Target, a bacterial DUF2917 domain-containing protein: MDLRLLAEGPSFRLVAASVHGILWLQTHFESEHWELLAEGHVIVSRSDAETLMFDASEAGLNVSPLPSLSPTQHA

Starting binder, a 117-residue nanobody: DVQLVESGGGVVQPGGSLRLSCVASGYTVSELVTGWYRQAPGKEREKVAHITTNGRTYYADSAKGRFTISRDESKNTVYLQMNSLRPEDTAAYYCRAFDIDDLSTYWGQGTLVTVSS

The two are predicted to dock like this:
């Protein structure tokens, strides 16, 4: 598991789950955000989550799916 | 079942324009992320543009200002308008759809674009 996206209301919390996940995310965020990335404190919109996952899946990262339309636990 | 069919490729002179179409079936085009990729002979496949489910668009640096991705829900189609074409745009162009909820990816068969005089 390299990346997880955790639903938080209309937004998503981005969690790097491996060193590979951290390093890949650093190519997508400016250095001022890197501490927040490592701490799992970055919140992104659905469109940003879609973009990250669209690119990450093509790059071969191991990612978690987003929550389905069915009610599920969040967090 | 999900299916994507690309069309609109062909041979065009430098400076010309083409519009590529990606017709989706088995789902409504706004439900999935859709993108265009290209692969020239001997090169790695690269993303050209994508459009998110709510319609935000993103472009590779090589495409900015020349290419426009758009979506027509009434025809269940995603387009790539390519203007000011250059020989280095010569490639097979592929449509990709991606479901962020289950991580499924779907590819079309591709359409060939050749830019030459």
């Amino acid at each position: 598991m390299d990346l997880r996206l955790l639903a938080e209301g209309p937004s998503f919390r981005l969690v790097a789950a491996s060193v590979h996940g951290i390093l890949w995310l650093q190519t997508h965020f400016e250095s001022e955000h890197w501490e927040l990335l490592a701490e799992g404190h970055v919140i992104v919109s659905r469109s940003d989550a879609e973009t990250l996952m669209f690119d990450a899946s093509e790059a071969g990262l191991n990612v978690s799916p987003l929550p389905s339309l069915s009610p599920t636990q969040h967090a | 079942d999900v299916q994507l069919v690309e069309s609109g490729g062909g041979v065009v002179q430098p400076g010309g324009s083409l519009r590529l179409s990606c017709v989706a079936s088995g789902y409504t085009v706004s439900e999935l992320v859709t993108g265009w990729y290209r692969q020239a002979p001997g090169k790695e496949r690269e993303k050209v543009a994508h459009i998110t489910t709510n319609g935000r668009t993103y472009y590779a640096d090589s495409a900015k200002g020349r290419f426009t991705i758009s979506r027509d829900e009434s025809k269940n189609t995603v387009y790539l308008q390519m203007n000011s074409l250059r020989p280095e745009d010569t490639a097979a162009y592929y449509c990709r759809a991606f479901d962020i909820d289950d991580l499924s990816t779907y590819w079309g068969q591709g359409t060939l674009v050749t830019v030459s005089s």

The site comprised a helical stretch of the target from Arg46 to Glu58 and a loop from Val63 to Ser68. The binder met it with all three CDRs and several framework residues. Numbering is sequential along each chain and follows no antibody scheme. All structures and binding effects were computational predictions, and none was measured. Each round was built on, and compared with, the best design so far, termed the baseline.

## Round 1: position 50

With p.His50Thr in place, the target was predicted to be engaged worse than by the baseline. Binder His50, in CDR2, had hydrogen-bonded to target Thr51 and lain against both it and Phe54. Threonine kept only the Phe54 contact, probably being too short to reach both. Histidine was retained.

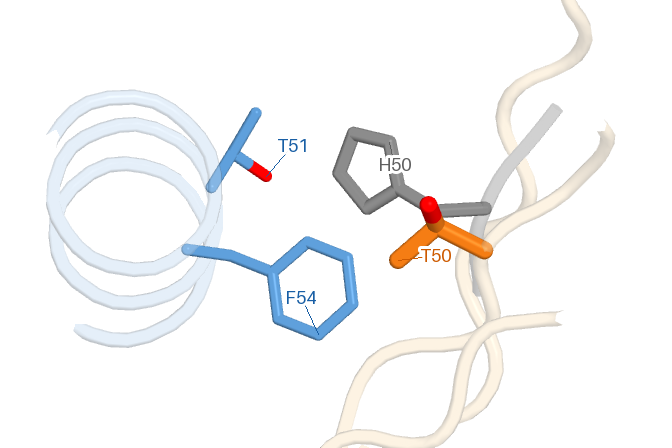
Replacement p.His50Thr beside target Thr51 and Phe54, with the old side chain gray, the new one orange and target residues blue. Each close-up shows one of several predicted models, with close polar atoms joined by dashes; the discussion ignores those that don't recur across predictions.

## Round 2: positions 96 and 98

Applied together, p.Arg96Asp and p.Phe98Val were predicted to be strongly detrimental to binding. In CDR3, Arg96 had hydrogen-bonded to target Ser57 and the Phe54 backbone and lain along Glu58, while Phe98 covered target Met53, Phe54 and Ser57. The variant could not be placed reliably and was discarded. A negative charge near target Glu58 and reduced hydrophobic cover were both plausible causes.

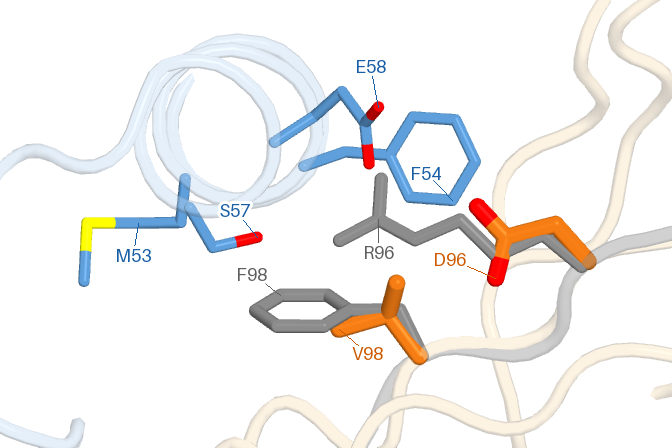
Replacements p.Arg96Asp and p.Phe98Val, laid onto the earlier pose, with target Met53, Phe54, Ser57 and Glu58.

## Round 3: positions 98 and 100

With p.Phe98Leu and p.Ile100Pro introduced, the baseline was outperformed in predicted binding. Leu98 touched only target Phe54, less than phenylalanine had. Pro100 preserved isoleucine's contacts with target Glu50, Met53 and Leu66, including the backbone hydrogen bond to Leu66. Binder Thr52 also gained a hydrogen bond to target Ser47. Proline may have stiffened CDR3 in a suitable shape, but neither replacement was tested alone. Both were carried forward.

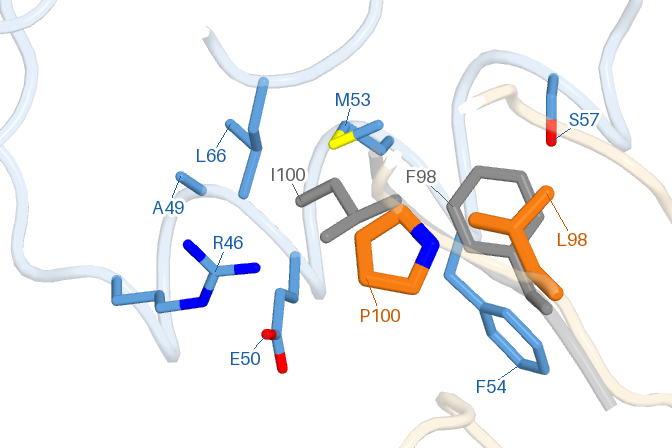
Replacements p.Phe98Leu and p.Ile100Pro near target Glu50, Met53, Phe54 and Leu66.

## Round 4: position 58

With p.Tyr58Ser in place, the modelled binder engaged the target about as well as the baseline. CDR2 Tyr58 had hydrogen-bonded to target Asp48 and rested on Thr51, whereas serine made no persistent contact. These interactions therefore appeared dispensable, although the baseline was kept.

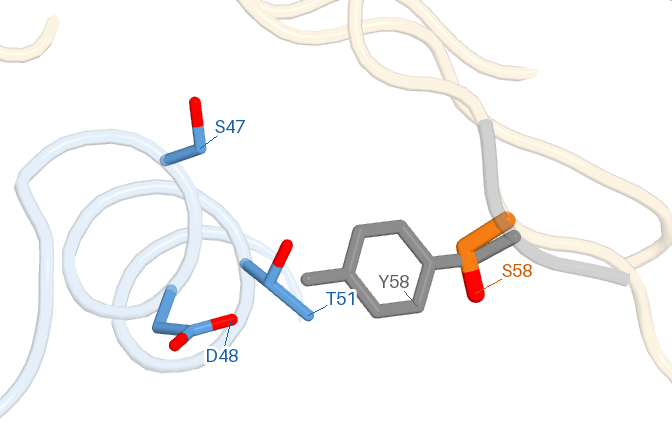
Replacement p.Tyr58Ser near target Ser47, Asp48 and Thr51.

## Round 5: positions 35 and 103

The pair p.Gly35Asp and p.Leu103Val was predicted to be highly detrimental. Binder Gly35, in CDR1, had grazed target Phe54, and CDR3 Leu103 had contacted target Met53 and Pro65. No dependable binding arrangement emerged, and both replacements were dropped. Aspartate may have forced bulk and charge against the aromatic ring, although the shorter valine could also have contributed.

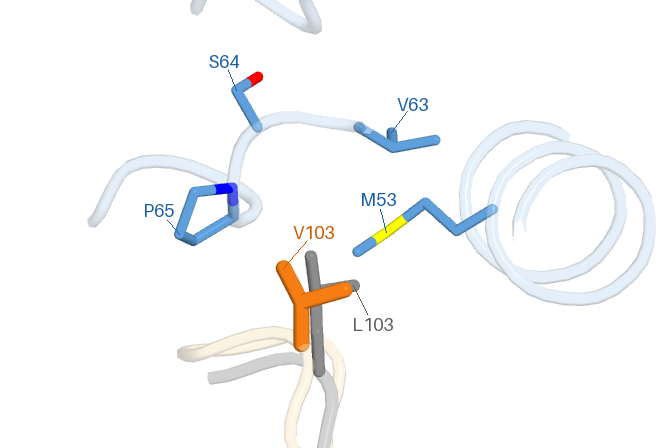
Replacement p.Leu103Val with target Met53, Val63, Ser64 and Pro65.

## Round 6: positions 96 and 101

After p.Arg96Leu and p.Asp101Ala, the baseline remained the better predicted binder. Leu96 still touched target Phe54 but lacked arginine's hydrogen bonds and its contact with Glu58. Ala101, also in CDR3, gave up aspartate's salt bridge to target Arg46 and only skimmed Pro65 and Leu66. Either loss of polar contacts could have been responsible, and neither replacement was kept.

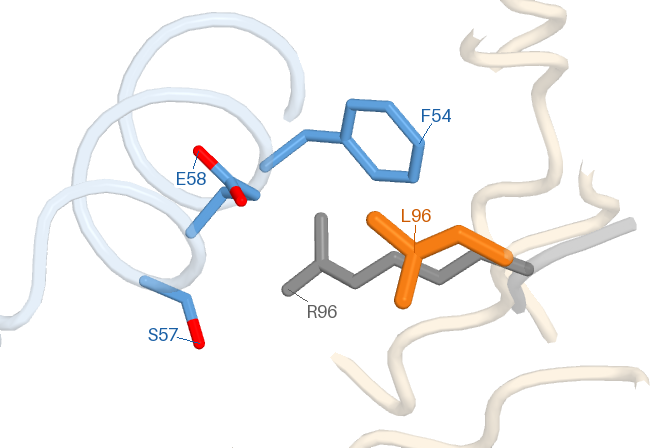
Replacement p.Arg96Leu with target Phe54, Ser57 and Glu58.

## Round 7: position 101

With p.Asp101Tyr in place, predicted engagement of the target was better than for the baseline. Tyrosine exchanged the salt bridge to target Arg46 for a hydrogen bond and added packing against target Leu66, Pro67 and Ser68. A large ring with a polar tip apparently served both the arginine and the loop. This variant became the baseline.

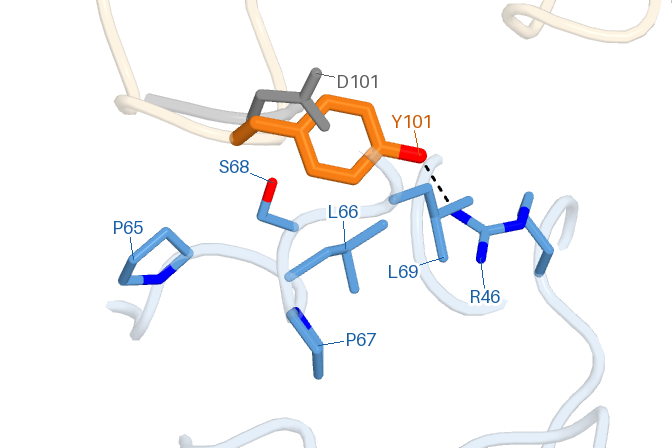
Replacement p.Asp101Tyr between target Arg46 and the loop from Pro65 to Leu69.

## Round 8: position 98

Applied to this binder, p.Leu98Ile was predicted to be essentially neutral. Leucine, which in this baseline reached both target Met53 and Phe54, gave way to an isomer with the same partners. The hydrophobic patch seemed indifferent to the branching, and leucine stayed.

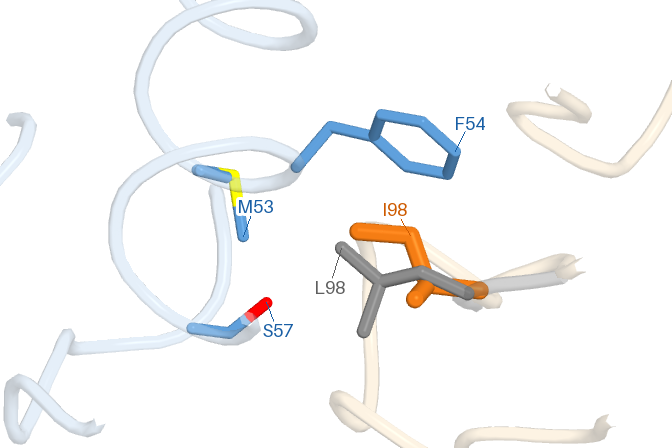
Replacement p.Leu98Ile near target Met53, Phe54 and Ser57.

## Round 9: positions 56 and 58

A variant carrying p.Arg56Lys and p.Tyr58Arg roughly matched the baseline in predicted binding. In CDR2, Lys56 rested on target Ser47 as arginine had. Arg58 lost the hydrogen bond to target Asp48 and, despite its complementary charge, formed no salt bridge, merely brushing Thr51. The pair was not adopted.

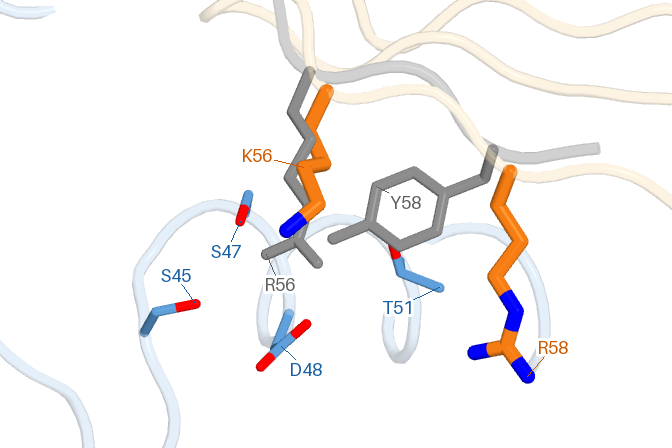
Replacements p.Arg56Lys and p.Tyr58Arg near target Ser47, Asp48 and Thr51.

## Round 10: positions 102 and 103

With p.Asp102Thr and p.Leu103Met in place, the target was predicted to be engaged better than by the baseline. CDR3 position 102 remained only marginally in contact with target Pro65. Met103 kept leucine's contacts with target Val63 and Pro65 and traded Ser64 for Met53. Its flexible chain may have bridged helix and loop more effectively, but removing the neighbouring charge could also have mattered. Both were carried forward.

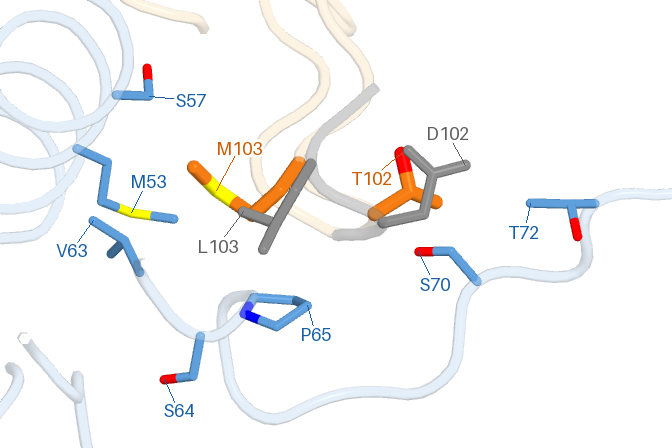
Replacements p.Asp102Thr and p.Leu103Met near target Met53, Val63, Ser64 and Pro65.

## Round 11: positions 58 and 100

Together, p.Tyr58Ser and p.Pro100Val were predicted to be about neutral. Ser58 again lost the hydrogen bond to target Asp48. Val100 no longer touched target Glu50 but retained Met53, Leu66 and the backbone hydrogen bond, suggesting that proline was not essential. The baseline was unchanged.

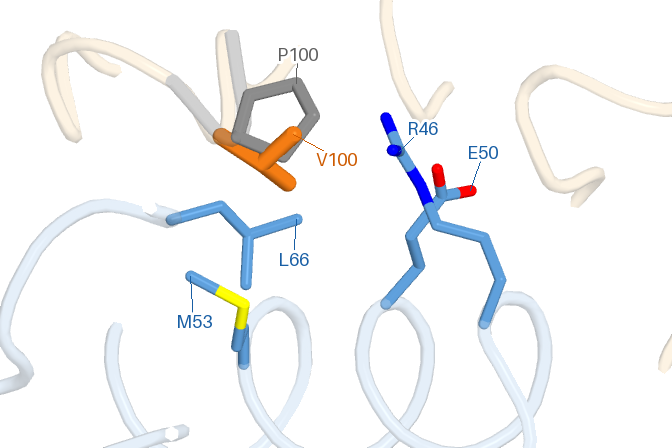
Replacement p.Pro100Val with target Arg46, Glu50, Met53 and Leu66.

## Round 12: positions 100 and 101

Against p.Pro100Ile with p.Tyr101Asn, the baseline stayed the stronger binder in the predictions. Ile100 reproduced all of proline's contacts. Asn101 lost the hydrogen bond to target Arg46 and touched the loop from Pro65 to Ser68 only lightly. This pointed to the missing ring as the likelier cause, though it was not isolated. Both were set aside.

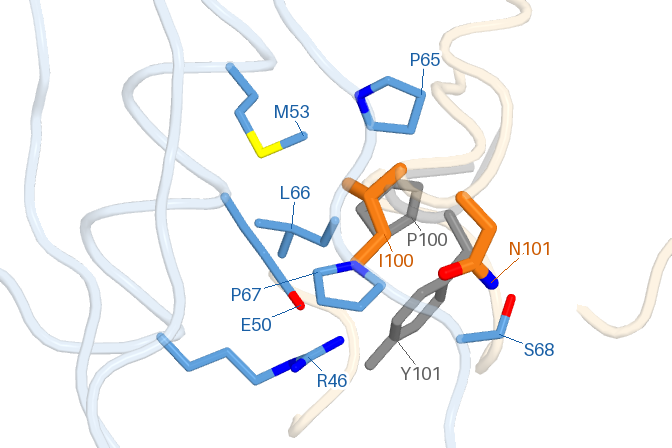
Replacements p.Pro100Ile and p.Tyr101Asn near target Arg46, Met53 and the loop from Pro65 to Ser68.

## Round 13: positions 33 and 35

With p.Val33Pro and p.Gly35Asn in place, predicted engagement was far worse than for the baseline. CDR1 Val33 had sat against target Glu50 and Phe54, with Gly35 at the edge of the same ring. The complex could not be modelled with confidence, and the variant was discarded. Proline may have distorted the binder backbone, or asparagine may have crowded target Phe54.

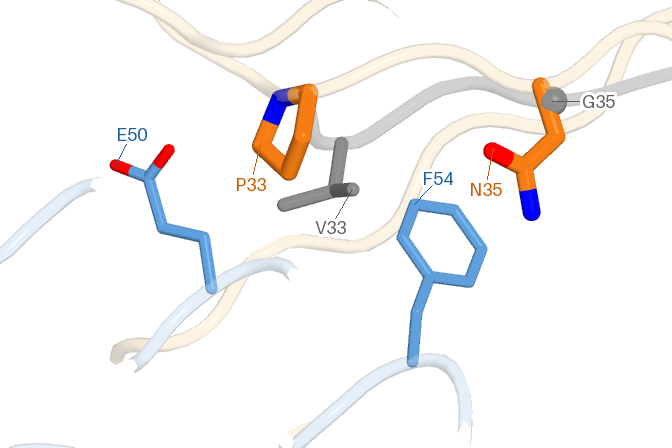
Replacements p.Val33Pro and p.Gly35Asn with target Glu50 and Phe54.

## Round 14: position 54

The replacement p.Asn54Asp was predicted to be roughly neutral. Binder Asn54, in CDR2, had hydrogen-bonded to target Ser47, which aspartate scarcely reached. Binder Tyr58 gained a hydrogen bond to that serine, possibly compensating. Asparagine was retained.

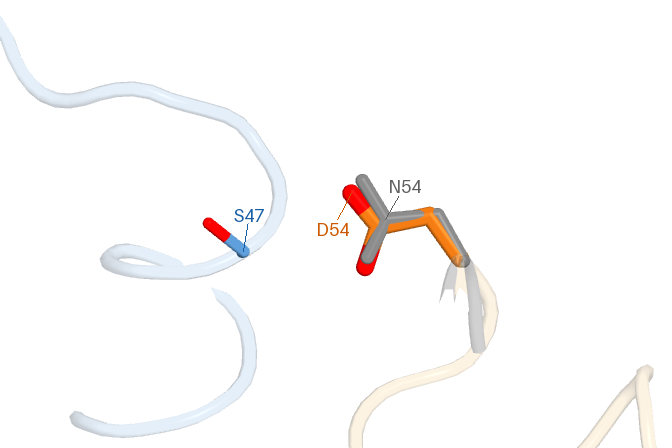
Replacement p.Asn54Asp beside target Ser47.

## Round 15: positions 33 and 53

Following p.Val33Asn and p.Thr53Ser, the baseline was by far the better predicted binder. Asn33 still contacted target Glu50 and Phe54. CDR2 Ser53 kept threonine's hydrogen bonds to target Glu50 and added one to Arg46, but packed less against Glu50. The contacts did not explain so large a decline; a polar amide beside target Phe54 was one possible cause. Neither replacement was kept.

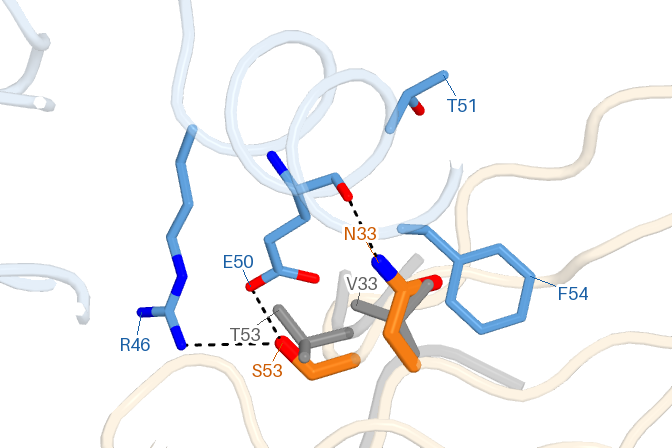
Replacements p.Val33Asn and p.Thr53Ser with target Arg46, Glu50, Thr51 and Phe54.

## Round 16: positions 98 and 101

With p.Leu98Phe and p.Tyr101Gln in place, the target was predicted to be engaged worse than by the baseline. Phe98 added target Ser57 to the Met53 and Phe54 contacts. Gln101, like asparagine earlier, lost the hydrogen bond to target Arg46 and barely reached the loop. Loss of tyrosine was again a plausible cause, although the restored phenylalanine could not be excluded. The baseline stood.

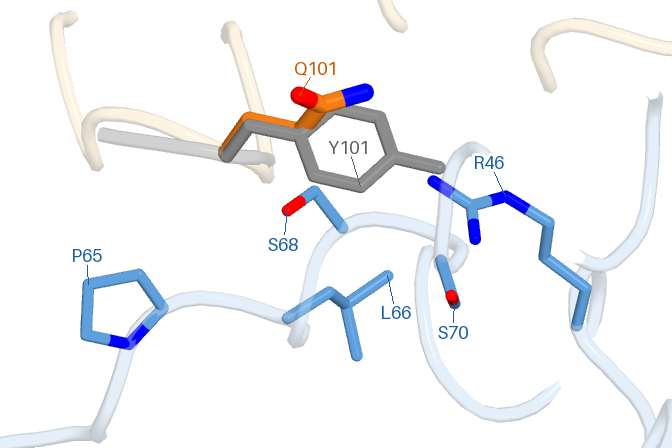
Replacement p.Tyr101Gln with target Arg46, Pro65, Leu66 and Ser68.

## Final design

The best design came from round 10 and carried p.Phe98Leu, p.Ile100Pro, p.Asp101Tyr, p.Asp102Thr and p.Leu103Met, all in CDR3. It was predicted to bind far better than the starting nanobody, with a confidently modelled interface.

Final sequence: DVQLVESGGGVVQPGGSLRLSCVASGYTVSELVTGWYRQAPGKEREKVAHITTNGRTYYADSAKGRFTISRDESKNTVYLQMNSLRPEDTAAYYCRALDPYTMSTYWGQGTLVTVSS

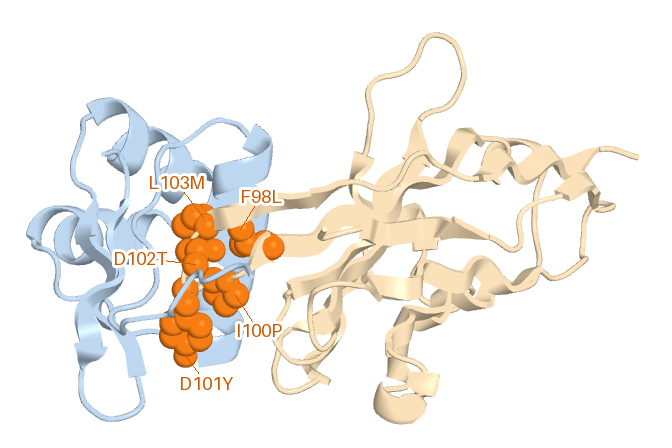
The final complex, with the target pale blue, the binder pale orange and side chains differing from the start as orange spheres.

## What the predictions favored

The predictions favored largely nonpolar cover for target Met53 and Phe54: valine at binder position 33, leucine or isoleucine at 98, and methionine at 103, which also reached the target loop. Binder Tyr37 and Lys47 flanked target Phe54 but were never varied. Around this patch, binder His50 bonded to target Thr51, Thr53 to target Glu50, and Arg96 to target Ser57 and the Phe54 backbone.

At the target loop, the predictions favored proline or valine at binder position 100, preserving the backbone bond to target Leu66, and tyrosine at 101, reaching both the loop and target Arg46. Binder positions 54, 56 and 58 tolerated the replacements tried but yielded no gain.

Shortening binder His50 was disfavored. So were variants that replaced binder Val33, Gly35 or Arg96, or put an amide in place of Tyr101, although each of these changes was tested only alongside another.